# Tuning a minibinder against a Nocardioides PadR regulator

The target is a PadR family transcriptional regulator from Nocardioides.

Target sequence: TLSRMTGRDVGASRETLLMRGVLDMCVLAILEGEPLHAYGLVQRLQECGFSAVSYGTVYPLVTRLKKQGLVDQTLEESPSGPARNVLQVNRSGRTALRLWSEQWHRTTEITRRALSASQETRGNENHVS

Starting binder, 65 residues: DENMSIKELADAIYAAFKGGNTADARYFSYLFTKKLAAGDDDDDDEIDEDEFKLVISIVIYLLLN

Co-folded model of the target and the binder:
Amino acid sequence: TLSRMTGRDVGASRETLLMRGVLDMCVLAILEGEPLHAYGLVQRLQECGFSAVSYGTVYPLVTRLKKQGLVDQTLEESPSGPARNVLQVNRSGRTALRLWSEQWHRTTEITRRALSASQETRGNENHVS
Amino acid sequence: DENMSIKELADAIYAAFKGGNTADARYFSYLFTKKLAAGDDDDDDEIDEDEFKLVISIVIYLLLN
Repeated sequence: TLSRMTGRDVGASRETLLMRGVLDMCVLAILEGEPLHAYGLVQRLQECGFSAVSYGTVYPLVTRLKKQGLVDQTLEESPSGPARNVLQVNRSGRTALRLWSEQWHRTTEITRRALSASQETRGNENHVS
Repeated sequence: DENMSIKELADAIYAAFKGGNTADARYFSYLFTKKLAAGDDDDDDEIDEDEFKLVISIVIYLLLN
């Protein structure tokens, strides 16, 4: 399957690409609401509708956000097991979140208008026919 | 609540370890070994044997280091 793609692969790839385009912003938004372990972050993303999100997606993403200076990681002691990391958005991350949210809103408005124009055209054809 | 399956724990260990999050890898390794010792995992059939061996190697490495 090195260079071969199936129809299912193409469909999953498209949805994955779309979701990855907004995932950083959604992670910052969730962490702004509360600091979380990676487990909690995965759970919250899935609750939002990112049903295919896994630790394999979250850890590289968090690493990137930390390298960009947008998320901090602190070690939290556990009463019944080894310590674990807690993720928290910092001031730069909150600034990025606001900027990215504005960009997303503009993008959704542009997209909504284009999709509405297509729907209006299809609806008019049905009435004429 | 950390009611993760063996498969989910294995995936988490690998992802955390490869991502350089050693603390989380150790945390999930703790839960993984505890769950294996208890012997109650309905998801053993879902984990690939090569993945299982790789994750076990990571767990042993973390215990020794």

All structures here are predicted, and the binding outcomes are computed from them rather than measured.

## 1. D1M, D24E, F28M

Bottom line on D1M, D24E and F28M: much poorer predicted binding than the starting design. In the original binder, D1 makes a backbone hydrogen bond with target Y39, D24 hydrogen-bonds to target Y59 and the N85 backbone, and F28 packs against target Y55 and Y59. The variant has no reliable pose, but a longer acid and a missing aromatic ring could each spoil the fit.

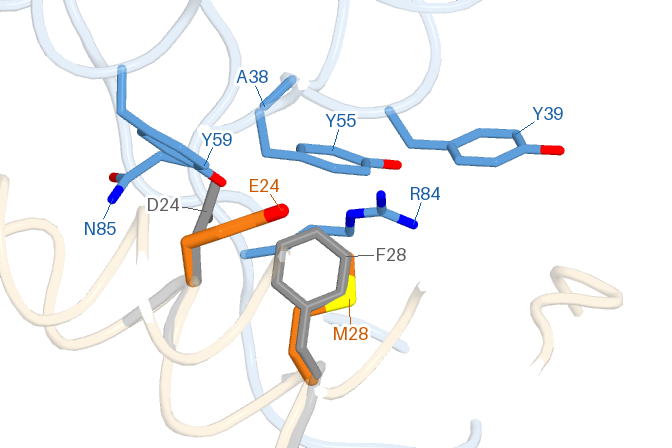
D24E and F28M laid onto the earlier pose near target Y55, Y59 and N85, with old side chains gray, new ones orange and target residues blue. Each close-up shows one of several predicted models, with close polar atoms joined by dashes; the description keeps to bonds found in a majority of the models.

## 2. E8W, A12T, N21T

According to the prediction, E8W, A12T and N21T make the binder far worse at holding the target. Binder E8 and A12 normally rest on target Y55, while N21 touches target Y59 and hydrogen-bonds to Q73 and N85. No dependable complex emerges. Extra bulk may crowd Y55, or threonine may fall short of the polar partners.

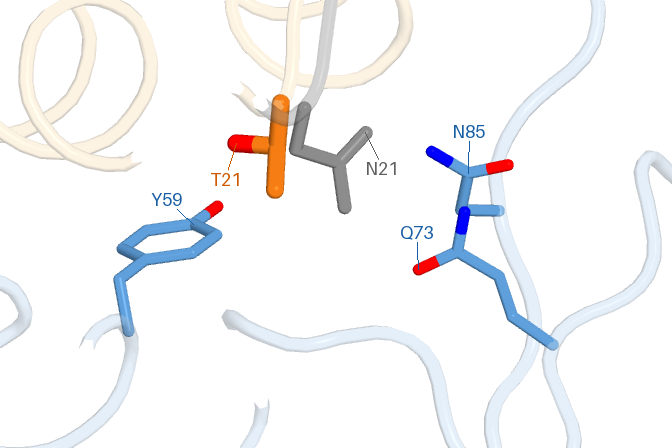
N21T with target Y59, Q73 and N85.

## 3. M4L, F28I, Y30L

The M4L, F28I, Y30L variant looks like a much worse binder than the running best, with its predicted placement uncertain. Binder M4 lies against target Y39 and Y55, and Y30 covers target G81 and P82 while hydrogen-bonding to the S80 backbone. All the replacements are hydrophobic, so shape or the missing hydroxyl may matter more than greasiness.

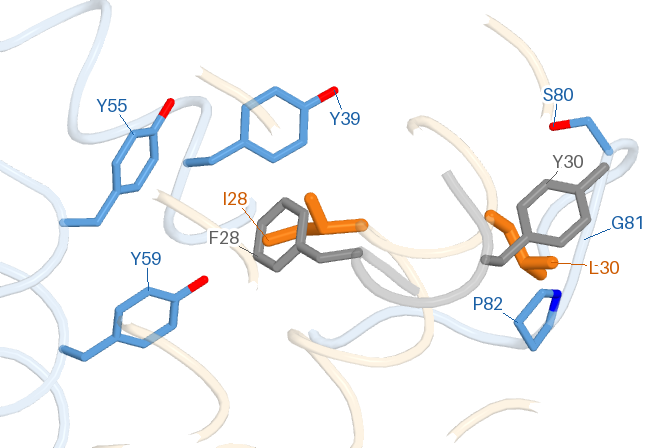
Y30L and F28I with target Y55, Y59, S80, G81 and P82.

## 4. F17Y, N21E, D41Y

Together, F17Y, N21E and D41Y are strongly favorable for predicted binding, and this becomes the running best. Binder E21 keeps the asparagine's contacts with target Y59, Q73 and N85, and its negative charge adds a salt bridge to target K66. Binder D24 also engages target N85 more fully, and binder Y27 gains packing on target P82. Positions 17 and 41 make no lasting contact before or after, so N21E is the likeliest contributor, though it is not tested alone.

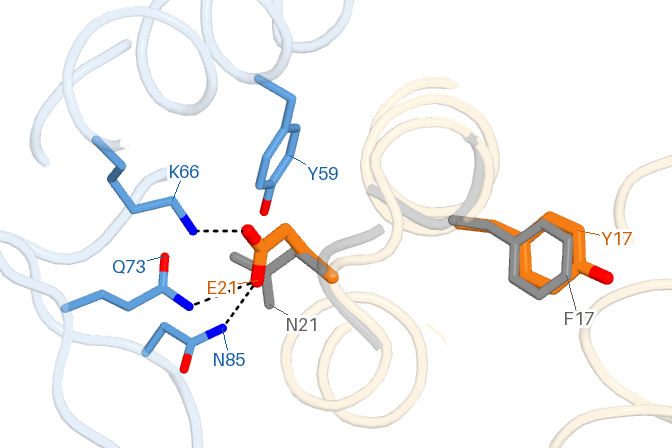
N21E and F17Y with target Y59, K66, Q73 and N85.

## 5. A12E, A16V, D24N

The outcome of A12E, A16V and D24N is a large predicted loss of binding, with no trustworthy pose. Binder A12 and A16 sit against target Y55 and Y59 respectively, where larger side chains may not fit. D24N keeps the size but removes the charge and turns a hydrogen-bond acceptor into a donor, which could upset the bonding to target Y59 and N85.

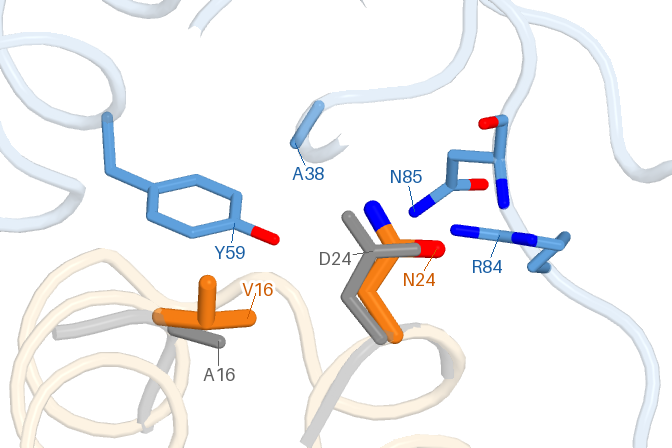
D24N and A16V laid onto the earlier pose near target Y59, R84 and N85.

## 6. A16V, E21M, D24N

Bottom line on A16V, E21M and D24N: far poorer binding in the model, which cannot settle on an arrangement. Methionine cannot reproduce binder E21's salt bridge to target K66 and is a weak partner for target Q73 and N85. However, A16V and D24N also appear in variant 5, so they may be enough to explain the drop.

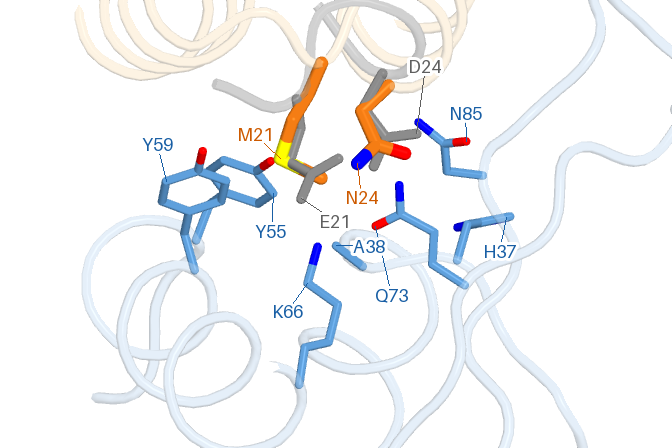
D24N and E21M with target Y59, K66, Q73 and N85.

## 7. A15D, A16M, E21M

According to the prediction, A15D, A16M and E21M leave the binder much worse at holding the target. Binder A15 normally packs against both target Y55 and Y59, and burying a carboxylate there would probably be costly. The variant also enlarges A16 and gives up E21's charge. Without a credible pose, these effects cannot be separated.

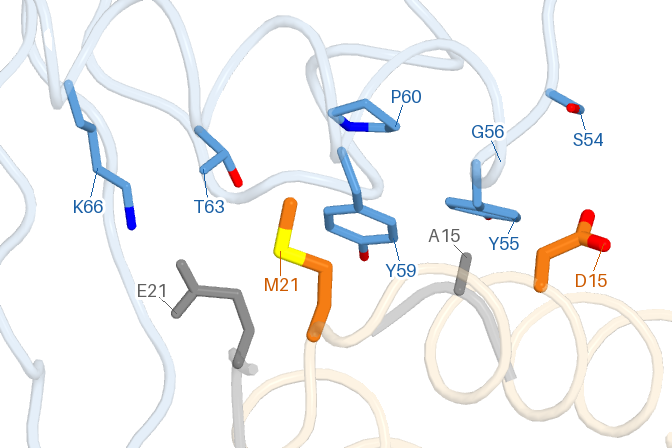
E21M and A15D with target Y55, Y59 and K66.

## 8. G19A, F52L, Y61K

The G19A, F52L, Y61K variant looks like a better binder in the prediction and takes over as the running best. Binder G19 only grazes target T63, whereas A19 packs against target Y59. The added methyl plausibly fills a small gap, and alanine also favors a helix more than glycine does. Positions 52 and 61, in the binder's third helix, have no steady target contact either way, though indirect effects remain possible.

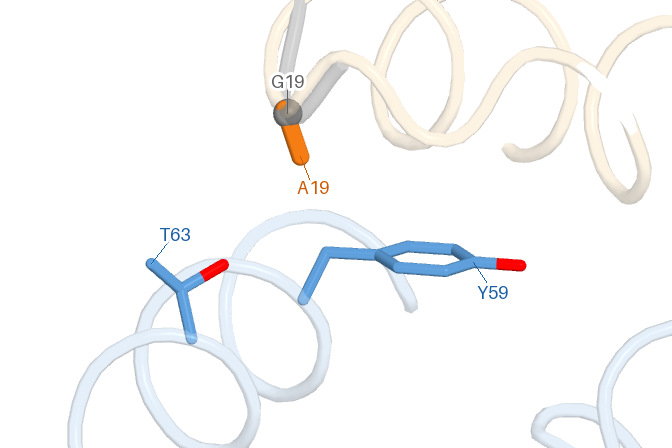
G19A with target Y59 and T63.

## 9. A19I, D24V, R26Y

A19I, D24V and R26Y are strongly unfavorable for predicted binding, leaving no well-defined complex. Valine cannot make binder D24's side-chain hydrogen bonds, and isoleucine may overfill A19's spot against target Y59. Binder R26 only brushes target P82, so it has little direct contact to lose.

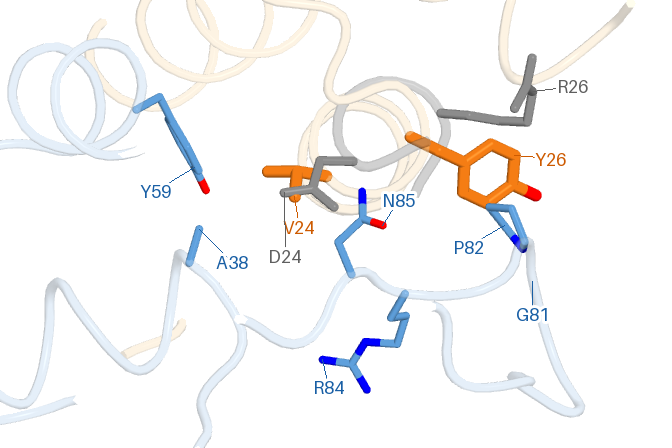
D24V and R26Y with target Y59, P82, R84 and N85.

## 10. Y14K, T33V, D45E

The outcome of Y14K, T33V and D45E is no real change in predicted binding, so the running best stays. None of these binder positions holds a steady contact with the target before or after, which probably explains the tolerance.

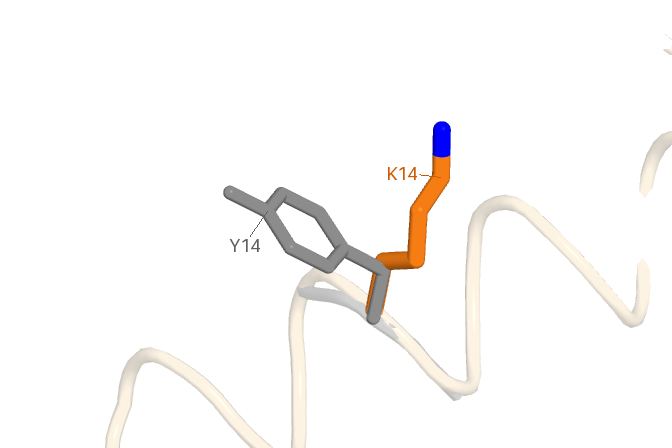
Y14K, with no target residue close enough to draw.

## 11. D11E, D45E, E51F

Bottom line on D11E, D45E and E51F: predicted binding is essentially unaffected, and the changes are not kept. Binder position 11 merely skims target Y55 with either acid, while positions 45 and 51 remain uninvolved in the interface.

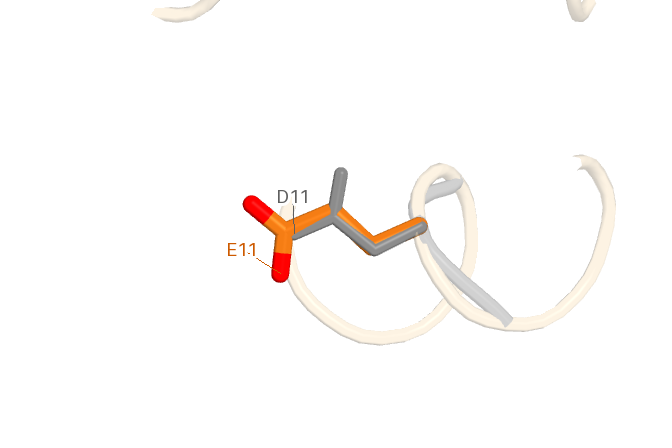
D11E, with no target residue near enough to show.

## 12. E8D, A23I, D24P

According to the prediction, E8D, A23I and D24P make the binder far worse at holding the target, and its position becomes unclear. Proline removes binder D24's carboxylate and may distort the second helix. In the running best, binder E8 hydrogen-bonds to target Y55 and A23 lightly touches target L75, A83 and N85, so those changes could also contribute.

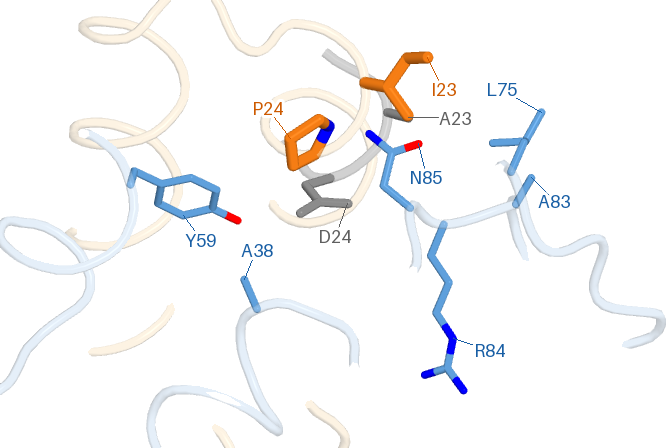
D24P and A23I with target Y59, L75, A83 and N85.

## 13. E21Q, A23H, Y27W

The E21Q, A23H, Y27W variant looks neither better nor worse than the running best in the model, and is not carried forward. Binder Q21 retains the contacts with target Y59, Q73 and N85 but loses the K66 salt bridge. Binder H23 now packs on target L75. Binder W27 keeps tyrosine's packing on target P82 and R84 and adds G81, but drops the hydrogen bond to R84. Binder D24 also loses its packing on target N85. The new packing may offset these losses, and the salt bridge appears dispensable in this combination.

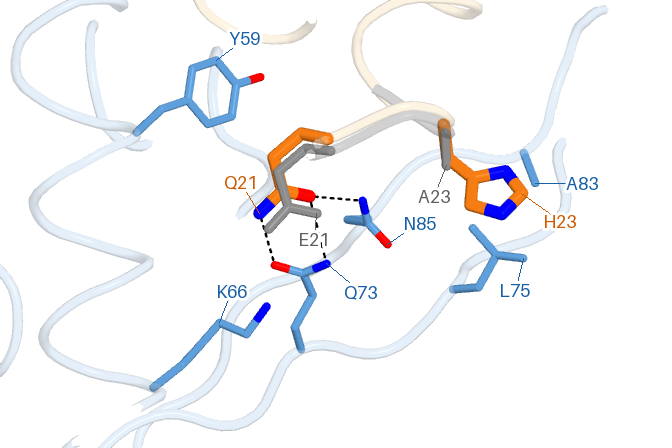
E21Q and A23H with target K66, Q73, L75 and N85.

## 14. E8D, A12M, Y30E

E8D, A12M and Y30E are very unfavorable for predicted binding, with no convincing pose. Methionine may be too large for binder A12's place against target Y55, and the shorter D8 may not reach that tyrosine. Glutamate is also a poor substitute for binder Y30's ring on the nonpolar target P82.

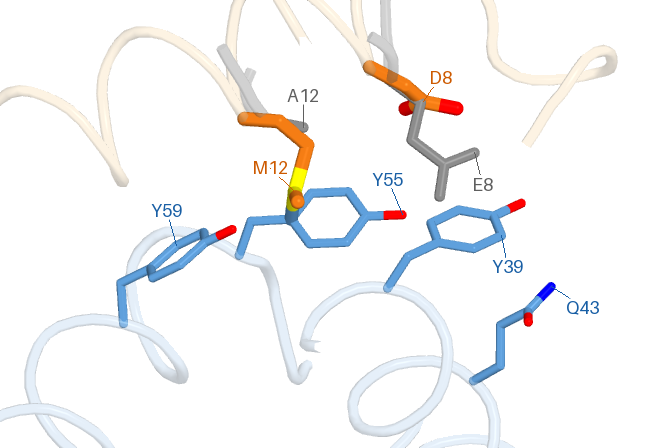
A12M and E8D with target Y39, Q43, Y55 and Y59.

## 15. D1H, A12K, A16V

The outcome of D1H, A12K and A16V is a steep loss of predicted binding and an unresolved pose. In the running best, binder D1 contacts target Y39 and forms a salt bridge with target R84, which histidine cannot replace. Both alanines also grow, again suggesting crowding at target Y55 and Y59.

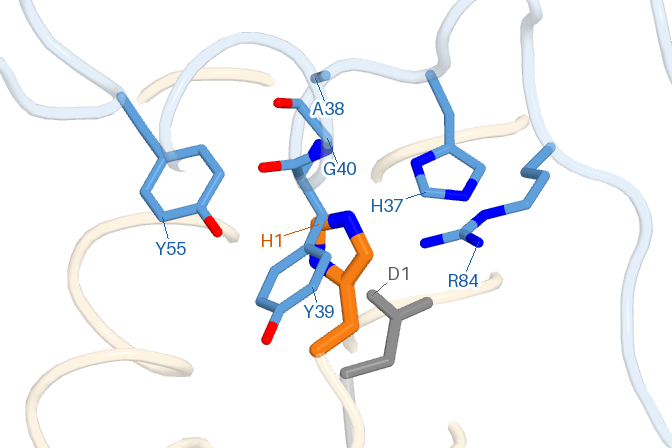
D1H laid onto the earlier pose near target H37, Y39 and R84.

## 16. M4I, D24F, R26M

Bottom line on M4I, D24F and R26M: much poorer predicted binding, without a reliable placement. Phenylalanine puts a bulky nonpolar ring where binder D24 hydrogen-bonds to target Y59 and N85. Branched isoleucine may also follow target Y39 and Y55 less well than the flexible binder M4.

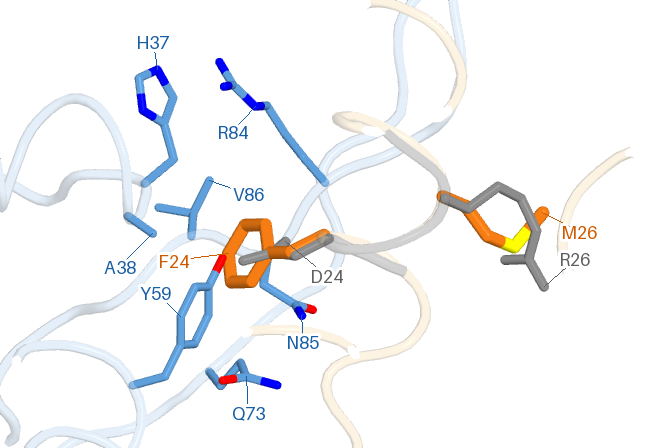
D24F and R26M laid onto the earlier pose near target Y59, R84 and N85.

## 17. A16V, E21V, F28I

According to the prediction, A16V, E21V and F28I make the binder far worse at holding the target. All three binder positions normally touch target Y59, and all receive stiff, beta-branched side chains. Poor fit around that ring and the loss of E21's polar bonds are plausible causes, though the pose is too uncertain to tell.

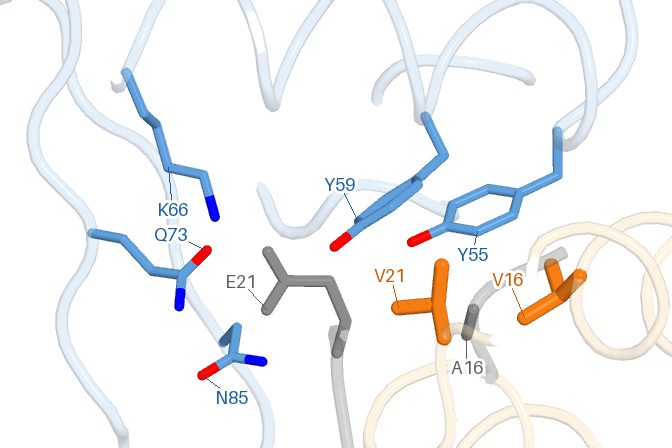
E21V and A16V with target Y55, Y59, K66, Q73 and N85.

## 18. D1E, E8K, D11E

The D1E, E8K, D11E variant looks about level with the running best in predicted binding and does not replace it. Binder E1 preserves the contacts with target Y39 and R84, while E11 still only skims target Y55. Binder K8 loses E8's hydrogen bond and packing on Y55 at no evident cost. This suggests that the drops in variants 2, 12 and 14 owe more to their other changes than to losing that contact.

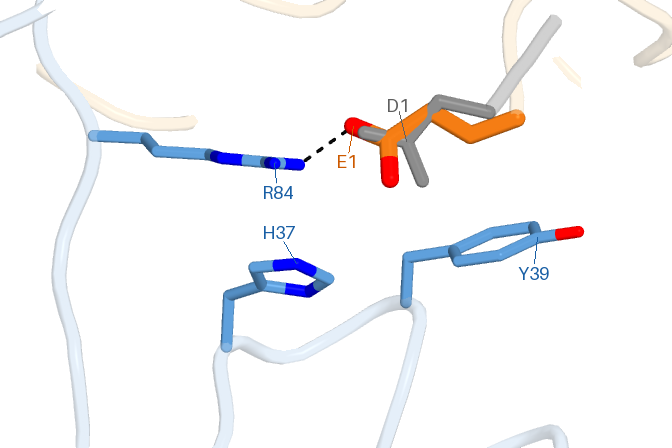
D1E with target H37, Y39 and R84.

## The best design and what the target wants

The overall best is variant 8, predicted to bind far better than the start, with a confidently modelled interface. It carries F17Y, N21E, D41Y, G19A, F52L and Y61K.

Final sequence: DENMSIKELADAIYAAYKAGETADARYFSYLFTKKLAAGDYDDDDEIDEDELKLVISIVIKLLLN

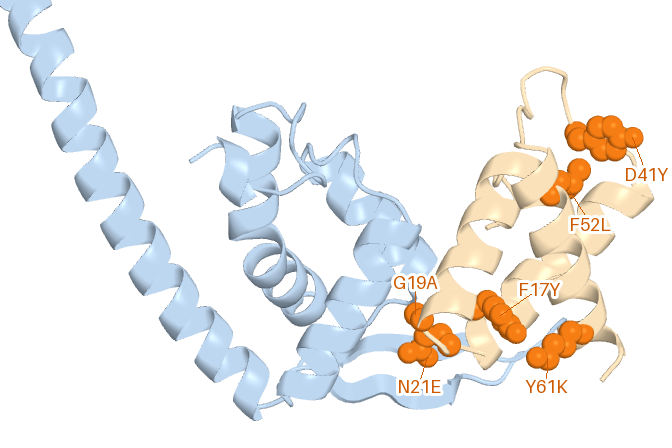
The whole final complex, with the target pale blue, the binder pale orange and side chains that differ from the start as orange spheres.

Every variant combines changes, so preferences at single positions are inferences. The predictions favor covering target Y55 and Y59 with small alanines at binder positions 12, 15, 16 and 19, supported by F28's aromatic ring and M4's flexible chain.

Beside that patch, they favor aspartate at binder position 24 for target Y59 and N85, and a long polar side chain at 21 for target Q73 and N85. Glutamate there also pairs with target K66, though glutamine is tolerated in one combination. An acid at binder position 1 suits target R84, and aromatics at 27 and 30 suit the target loop around P82. Positions 8 and 11 appear more forgiving, as do the tested sites outside the interface.

The predictions argue against enlarging the interface alanines, replacing D24, putting a nonpolar residue at 21, or trading F28 or Y30 for nonaromatic side chains. Every variant that does any of these is predicted to bind far worse.